# Nanobody design against a Flavobacterium DUF4296 domain-containing protein

Target sequence: MKTIMSFLFVLVLSISSYAQEKNITPQNKLQADIKNGTVTLYVLSGIVSSATPADKGFLEKYNVKYHDFGCVIPENIDYYREYNLLVLQYLKKKFGTKWEKDVRKNILGSKEWKTKK

Starting nanobody, numbered sequentially: QVQLQESGGGLVQAGGSLRLSCAASGRTFSIRIMGWFRKAPGKEREFVAAINLRDGSSYYADSVKGRFAFSRDNAKNTVYLQMNSLKPEDTAVYYCVAFVFEDDDGDGKDVYEYWGQGTQVTVSS

A model of the two together, with the target as the first chain:
Amino acid sequence: MKTIMSFLFVLVLSISSYAQEKNITPQNKLQADIKNGTVTLYVLSGIVSSATPADKGFLEKYNVKYHDFGCVIPENIDYYREYNLLVLQYLKKKFGTKWEKDVRKNILGSKEWKTKK
Amino acid sequence: QVQLQESGGGLVQAGGSLRLSCAASGRTFSIRIMGWFRKAPGKEREFVAAINLRDGSSYYADSVKGRFAFSRDNAKNTVYLQMNSLKPEDTAVYYCVAFVFEDDDGDGKDVYEYWGQGTQVTVSS
């Protein structure tokens, strides 16, 4: 069940599909994903498949999973970049900086994150 | 670093055609994917078409399939978007994008997004 209580005007309920994600803000998606334990970093790896054992380690340490678009640019790339940046802010708030050595480098928005710091 | 320069936009009647160009300069050997996005007033920027430069495959948004065709000239580091059978809803600023995958001191690959400044396409009814 993906019932989501958002603090605010942005209650994200039962997000179970990509189409529903397109109708919510990145901030509301993150709030829902934190509650449901489904926080995700979106990756553009440039290859057909990039899943690795390291992905399981990141999930175990930080409760964050990856979604890799491979070599296919997502239709709403700005949405996923903004969401990823919010996830990175969340990780910094919750875990400090230790996750930075573990995170994949090919997440959407990685350059924007590095230049802000 | 990569710079992108779009051209070929303009005003055209519905049913007409335009050919957009995107010339890449700088460290172009690292580009793996090039594509086009568009932004219409009041709408989010949306995907139009892309090409994987490694294997040459291209793909399109459903709204443009059969009407738009991607091509490239590797010698000039230029990609083209041939836009046929244009409709008023194709009116937008069209942005070229390049995705670069470079090693960051051997630790892995960063993905860099380079965007052009955009070229206006206006389709009158």
């Amino acid at each position: 069940m993906k019932t989501i209580m958002s603090f605010l005007f942005v209650l994200v309920l039962s997000i179970s599909s990509y189409a529903q994600e397109k109708n919510i803000t990145p901030q509301n998606k993150l709030q829902a994903d934190i509650k449901n334990g489904t926080v995700t970093l979106y990756v553009l790896s440039g290859i057909v498949s990039s899943a690795t054992p390291a992905d399981k380690g990141f999930l175990e340490k930080y409760n964050v999973k990856y979604h890799d678009f491979g070599c296919v640019i997502p239709e709403n790339i700005d949405y996923y970049r903004e969401y990823n940046l919010l996830v990175l802010q969340y990780l910094k708030k919750k875990f400090g900086t230790k996750w930075e050595k573990d995170v994949r480098k090919n997440i959407l928005g990685s350059k924007e994150w590095k230049t802000k710091k | 670093q990569v710079q992108l320069q779009e051209s070929g936009g303009g005003l055209v009647q519905a049913g007409g055609s335009l050919r957009l160009s995107c010339a890449a300069s700088g460290r172009t050997f690292s580009i793996r994917i090039m594509g086009w996005f568009r932004k219409a007033p009041g709408k989010e920027r949306e995907f139009v078409a892309a090409i994987n430069l490694r294997d040459g495959s291209s793909y399109y948004a459903d709204s443009v399939k059969g009407r738009f065709a991607f091509s490239r000239d590797n010698a000039k580091n230029t990609v083209y978007l041939q836009m046929n059978s244009l409709k008023p809803e194709d009116t937008a600023v069209y942005y070229c994008v390049a995705f670069v995958f470079e090693d960051d001191d051997g630790d892995g690959k960063d993905v860099y997004e380079y965007w052009g400044q955009g070229t206006q396409v206006t389709v009158s009814s």

All structures and binding effects here are computed and have not been tested experimentally.

## Step 1: D104N and Y112F

In the binder's CDR3, D104 grazes target K105 and Y112 rests against target K111. Together, D104N and Y112F are predicted to loosen binding. No reliable pose emerges, and the loss of the charge cannot be separated from that of the hydroxyl.

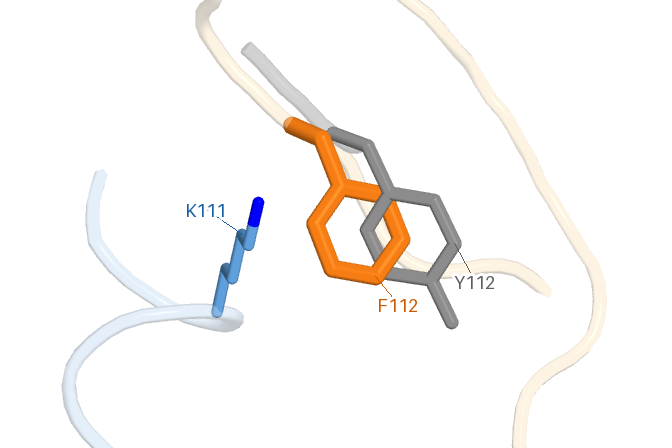
Y112F beside target K111, with the old side chain gray, the new orange and target residues blue. Dashes in these pictures mark polar contacts in a single prediction; the text goes by what most predictions agree on, which may be fewer bonds.

## Step 2: V111T

CDR3 residue V111 packs against target N106. Predicted binding after V111T deteriorates sharply, leaving no dependable pose. Threonine is about valine's size, so its polar hydroxyl is the likely problem.

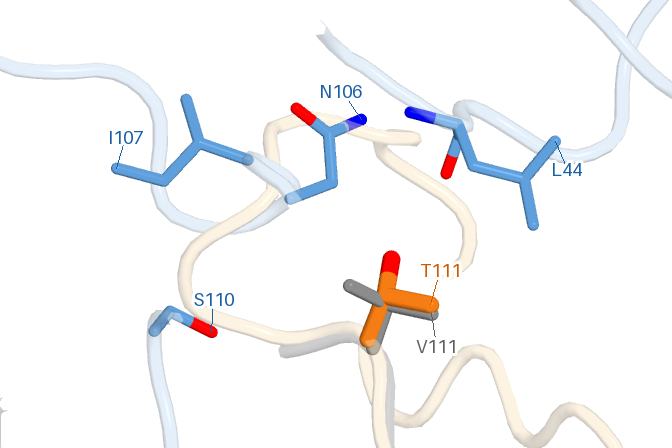
V111T, overlaid on the earlier pose, near target L44 and N106.

## Step 3: Y59R

Y59 in CDR2 lies against target V72 and hydrogen-bonds to the backbone of target C71 and I73. With Y59R, modeled association is favored over the starting design. Arginine gives up the C71 bond but keeps the other contacts and adds a salt bridge to target E75, which probably explains the gain. This becomes the current lead.

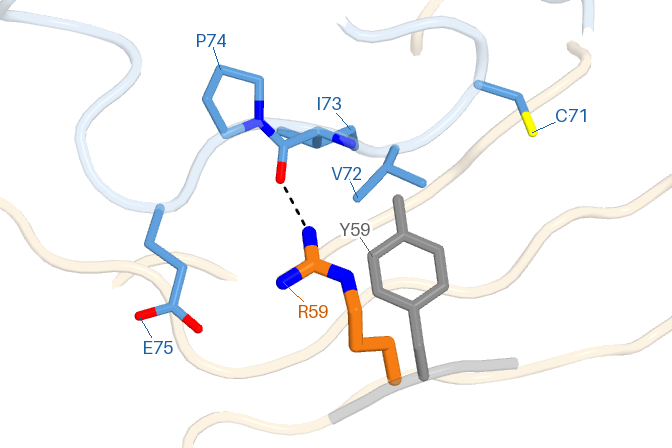
Y59R with target C71 through E75.

## Step 4: R32Y and F99Y

R32 in CDR1 hydrogen-bonds to the backbone of target G46, while F99 in CDR3 sits against target L44, I73 and I77. Introduced together, R32Y and F99Y greatly loosen predicted binding. Without a trustworthy pose, either a lost hydrogen bond or a hydroxyl among hydrophobic residues could be responsible.

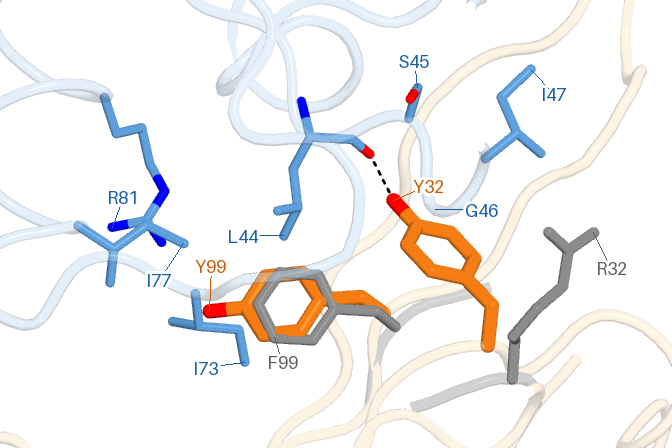
F99Y and R32Y near target L44, G46, I73 and I77.

## Step 5: F101I

The ring of CDR3 residue F101 covers target L44, S45 and G46. Computed binding after F101I deteriorates. Isoleucine reaches only G46, suggesting that this stretch of loop needs a broader side chain.

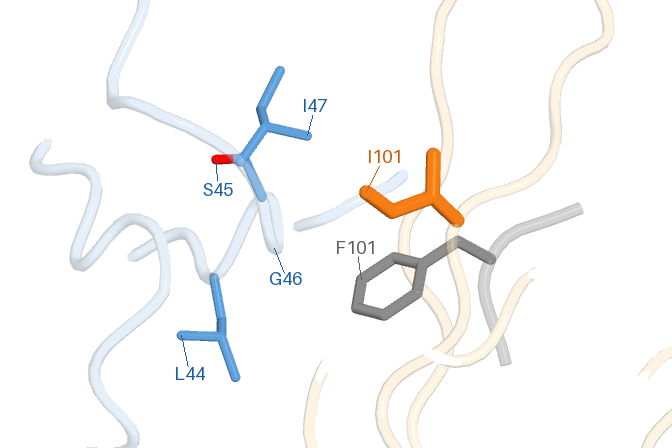
F101I with target L44, S45 and G46.

## Step 6: Y112A

Binder Y112 leans on target K111. With Y112A, predicted association is on par with the current lead. Alanine hardly reaches K111, so the ring's packing appears dispensable here. The mutation is not kept.

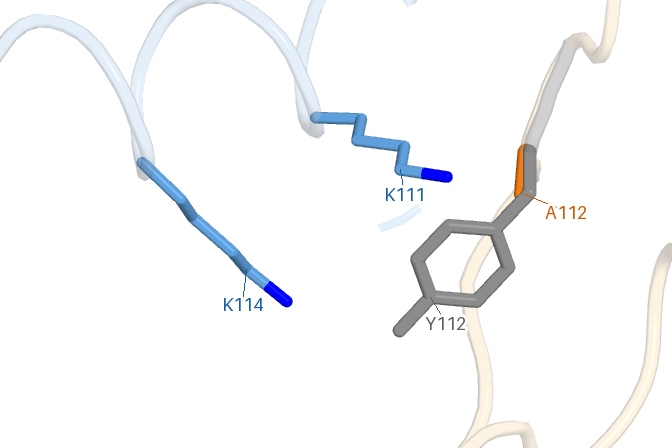
Y112A with target K111 and K114.

## Step 7: F99G

Binder F99 contacts the hydrophobic patch of target L44, I73 and I77. Engineered into the current lead, F99G is predicted to loosen binding severely. The model finds no convincing pose, plausibly because glycine leaves the patch uncovered and makes CDR3 more flexible.

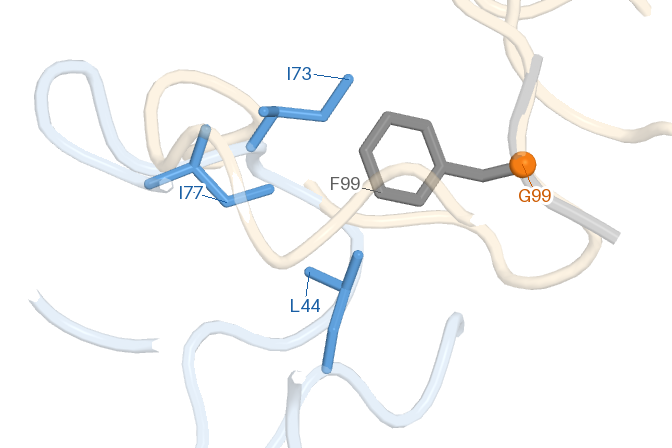
F99G, overlaid on the earlier pose, with target L44, I73 and I77.

## Step 8: R59H and V111H

Binder R59 contacts target V72, I73 and E75. Binder V111 packs against target N106 and makes a backbone hydrogen bond with target S110. Modeled binding after R59H and V111H deteriorates steeply, and the pose is uncertain. Histidine may be too short at 59, too polar at 111, or both.

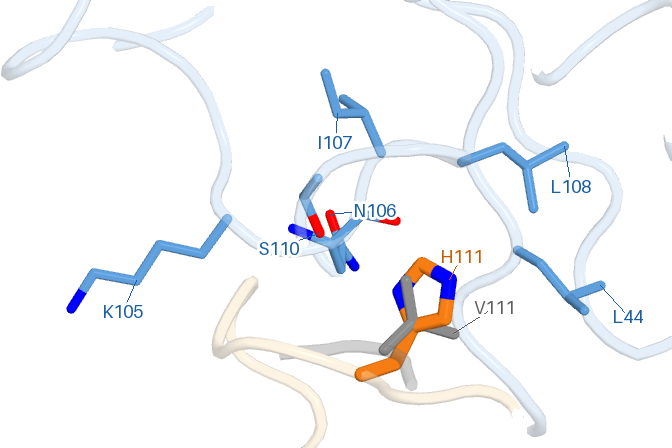
V111H near target L44, N106 and S110.

## Step 9: V111P

Binder V111 meets target N106 and S110. With V111P, predicted association is disfavored relative to the current lead. Proline touches target K111 instead, while binder D110 and Y112 lose their packing on target K105 and K111, respectively. Its rigid ring and missing backbone NH probably reshape the loop.

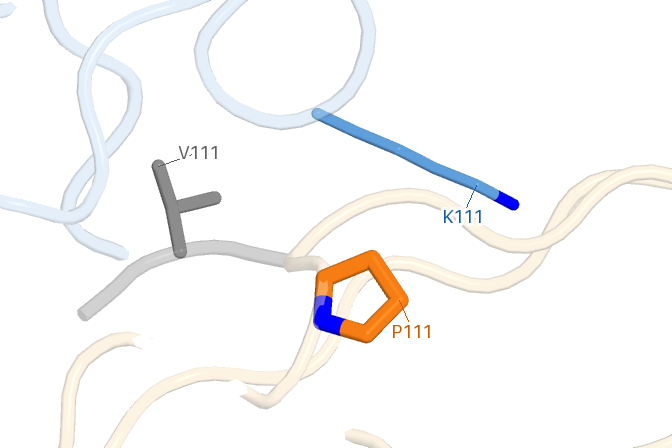
V111P beside target K111, with the old binder overlaid on the new pose.

## Step 10: R32T and F101E

Binder R32 bonds to the backbone of target G46, and binder F101 spans target L44 to G46. Combined, R32T and F101E are expected to loosen binding. No clear pose results. Threonine may fall short of G46, and glutamate is a poor substitute for a nonpolar ring, but their effects cannot be separated.

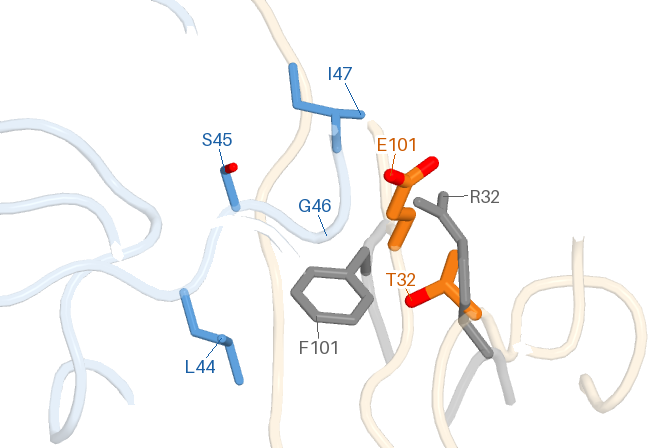
F101E and R32T near target L44, S45 and G46.

## Step 11: D104Q and E113L

In CDR3, D104 has no stable target contact, whereas E113 forms a salt bridge with target R81. Predicted binding after D104Q and E113L deteriorates greatly, with no reliable pose. Losing the bridge is a plausible cause, though neither mutation is tested alone.

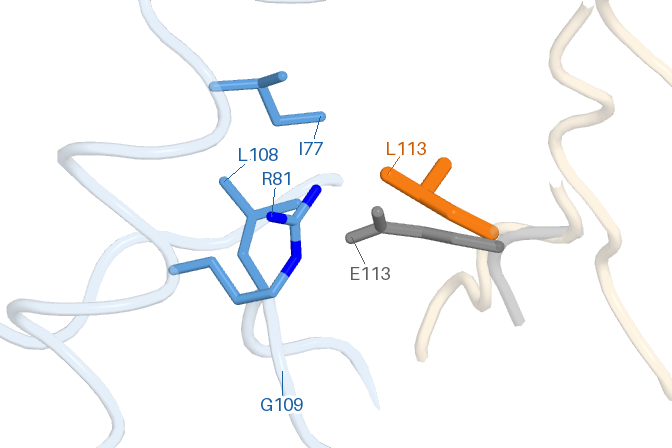
E113L, overlaid on the earlier pose, near target I77 and R81.

## Step 12: Y114W

CDR3 residue Y114 only brushes target K111. With Y114W, computed association matches the current lead. The larger ring still just grazes K111, apparently adding little, and binder D110 loses its packing on target K105. The lead is unchanged.

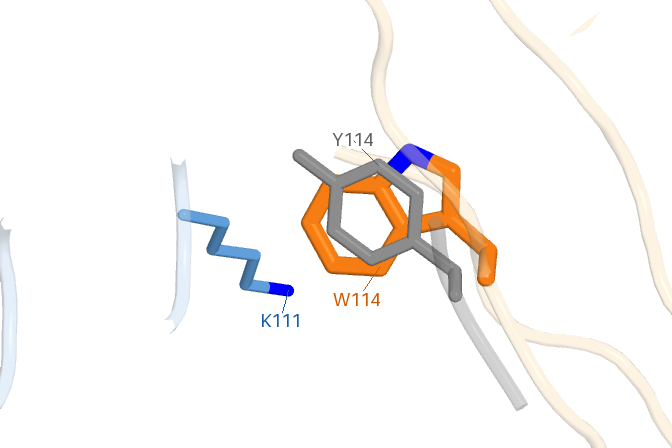
Y114W beside target K111.

## Step 13: D110S

D110 in CDR3 packs against target K105 and forms a salt bridge with target K114. The D110S mutation is predicted to tighten binding. Serine keeps the K105 contact, binder D104 takes over the bridge to K114, and framework W115 gains contact with target I77. The smaller, neutral residue may let the acidic loop settle more comfortably. This becomes the current lead.

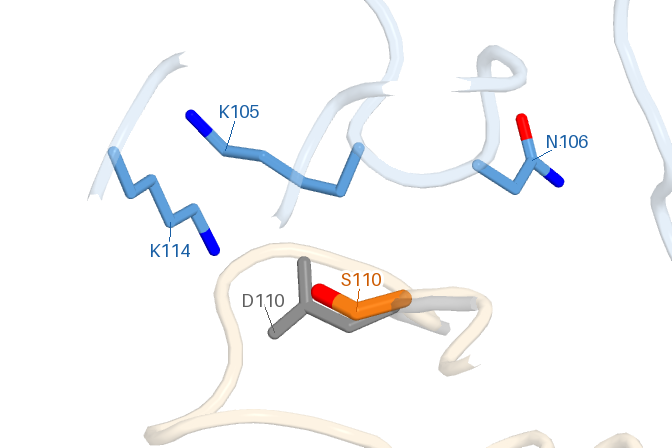
D110S with target K105, N106 and K114.

## Step 14: F99I and K109Q

Binder F99 contacts target L44, I73 and I77, while K109 in CDR3 shares a backbone hydrogen bond with target N106. Modeled binding after F99I and K109Q improves. Isoleucine retains L44 and I73, glutamine only skims target K105 and N106, and binder E113 now packs against target I77 and R81. Repacking may explain the gain, but neither mutation can be credited alone. Both enter the current lead.

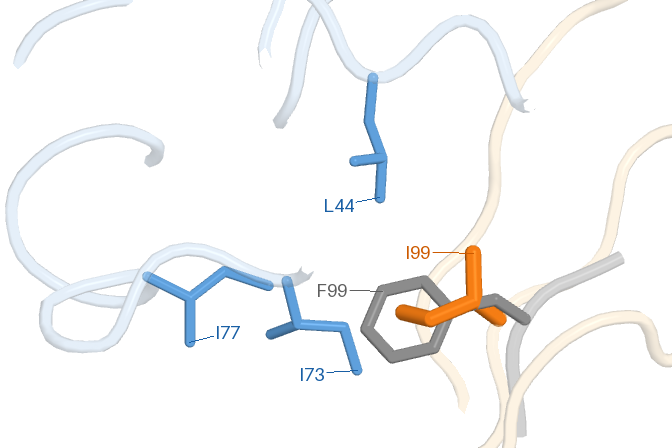
F99I with target L44, I73 and I77.

## Step 15: V111L

Binder V111 now touches target L44 as well as N106. With V111L, predicted association is comparable to the current lead. Leucine adds contact with target L108 and a backbone hydrogen bond to target K105. However, binder Y112 loses a hydrogen bond to target K114 and binder E113 loses its new packing, so the changes seem to cancel. Valine stays.

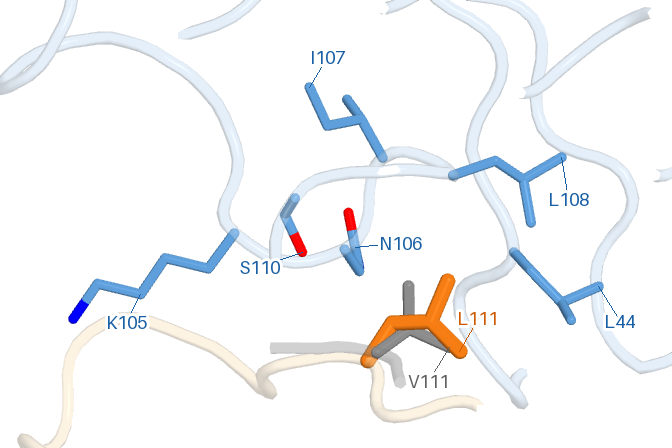
V111L with target L44, K105, N106 and L108.

## Step 16: Y114H

Binder Y114 makes glancing contact with target K111. Engineered into the current lead, Y114H loosens predicted binding. Histidine touches K111 just as lightly, so the cost is probably indirect: binder E113 approaches the like-charged target D78, binder V111 leaves target L44, and binder Y112 loses its bond to target K114.

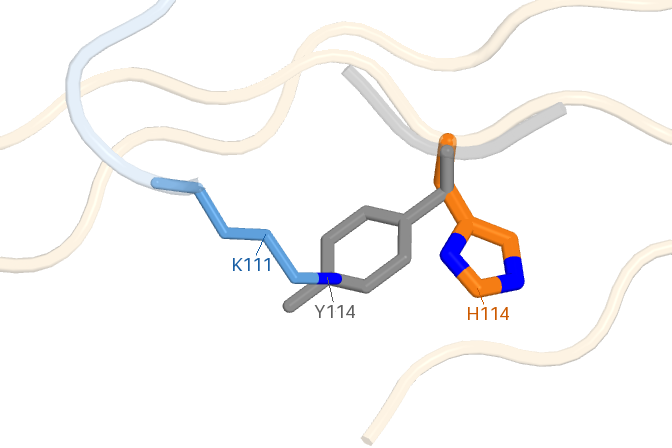
Y114H beside target K111.

## Step 17: D107Q

D107 in CDR3 rests against target K105. Computed binding after D107Q remains comparable. Glutamine makes the same contact, suggesting that the negative charge matters little here. The mutation is not kept.

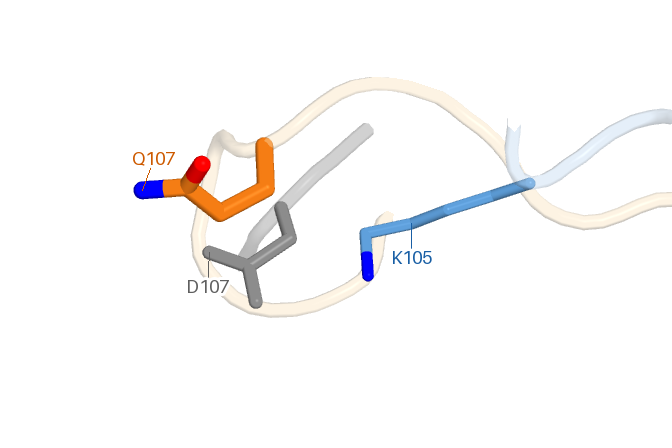
D107Q beside target K105.

## Step 18: R59H

Binder R59 packs against target V72, bonds to the backbone of target I73 and pairs with target E75. With R59H alone, modeled association is disfavored relative to the current lead. Only the V72 contact survives, probably because histidine is shorter and mostly uncharged. Arginine stays.

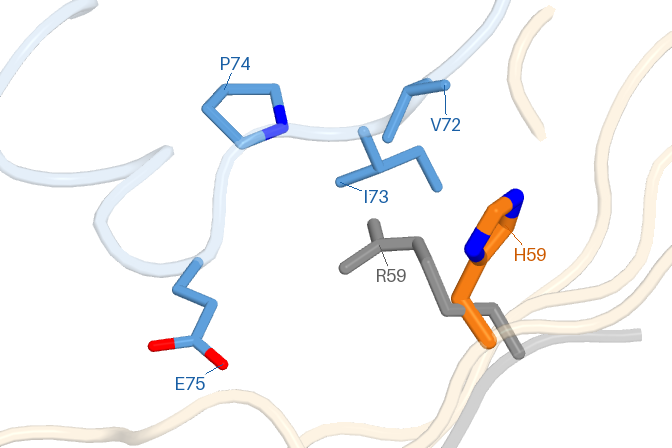
R59H with target V72, I73 and E75.

## Final design

The best design carries Y59R, F99I, K109Q and D110S. It has a confidently modeled interface and is predicted to bind far better than the starting nanobody.

Final sequence: QVQLQESGGGLVQAGGSLRLSCAASGRTFSIRIMGWFRKAPGKEREFVAAINLRDGSSRYADSVKGRFAFSRDNAKNTVYLQMNSLKPEDTAVYYCVAIVFEDDDGDGQSVYEYWGQGTQVTVSS

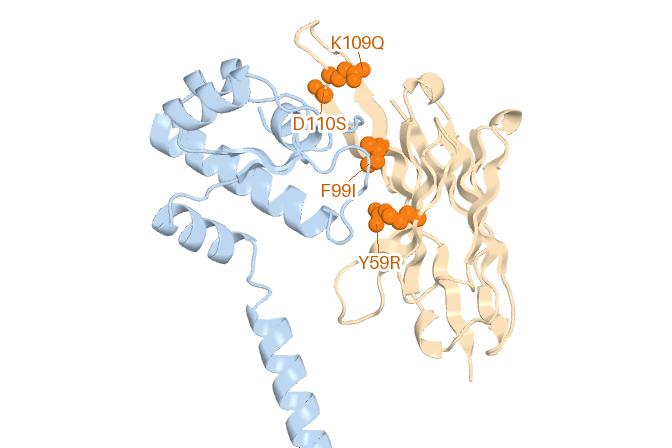
The final complex, with the target pale blue, the binder pale orange and the changed side chains as orange spheres.

## What this target wants from a binder

The predictions favor nonpolar cover for target L44, I73 and I77, supplied by binder I33, F37, I99, F101, V111 and W115, although I33, F37 and W115 are never varied. Position 99 takes phenylalanine or, alongside K109Q, isoleucine. Position 101 prefers its aromatic ring, and 111 suits valine or leucine.

Around this core, the models favor complementary charges: binder R59 with target E75, binder R45 with target D78, binder E113 with target R81, and binder D104 with target K114. Of these, R59 has the most direct support. Binder R32 bonds to the backbone of target G46, but is only changed in paired mutations. Serine is preferred over aspartate at binder 110, while 107 and 112 each tolerate a substitution.

The predictions argue against glycine at binder 99, isoleucine at 101, threonine or proline at 111, and histidine at 59 or 114. Extra contacts at one position offer little when they cost the neighboring CDR3 residues theirs.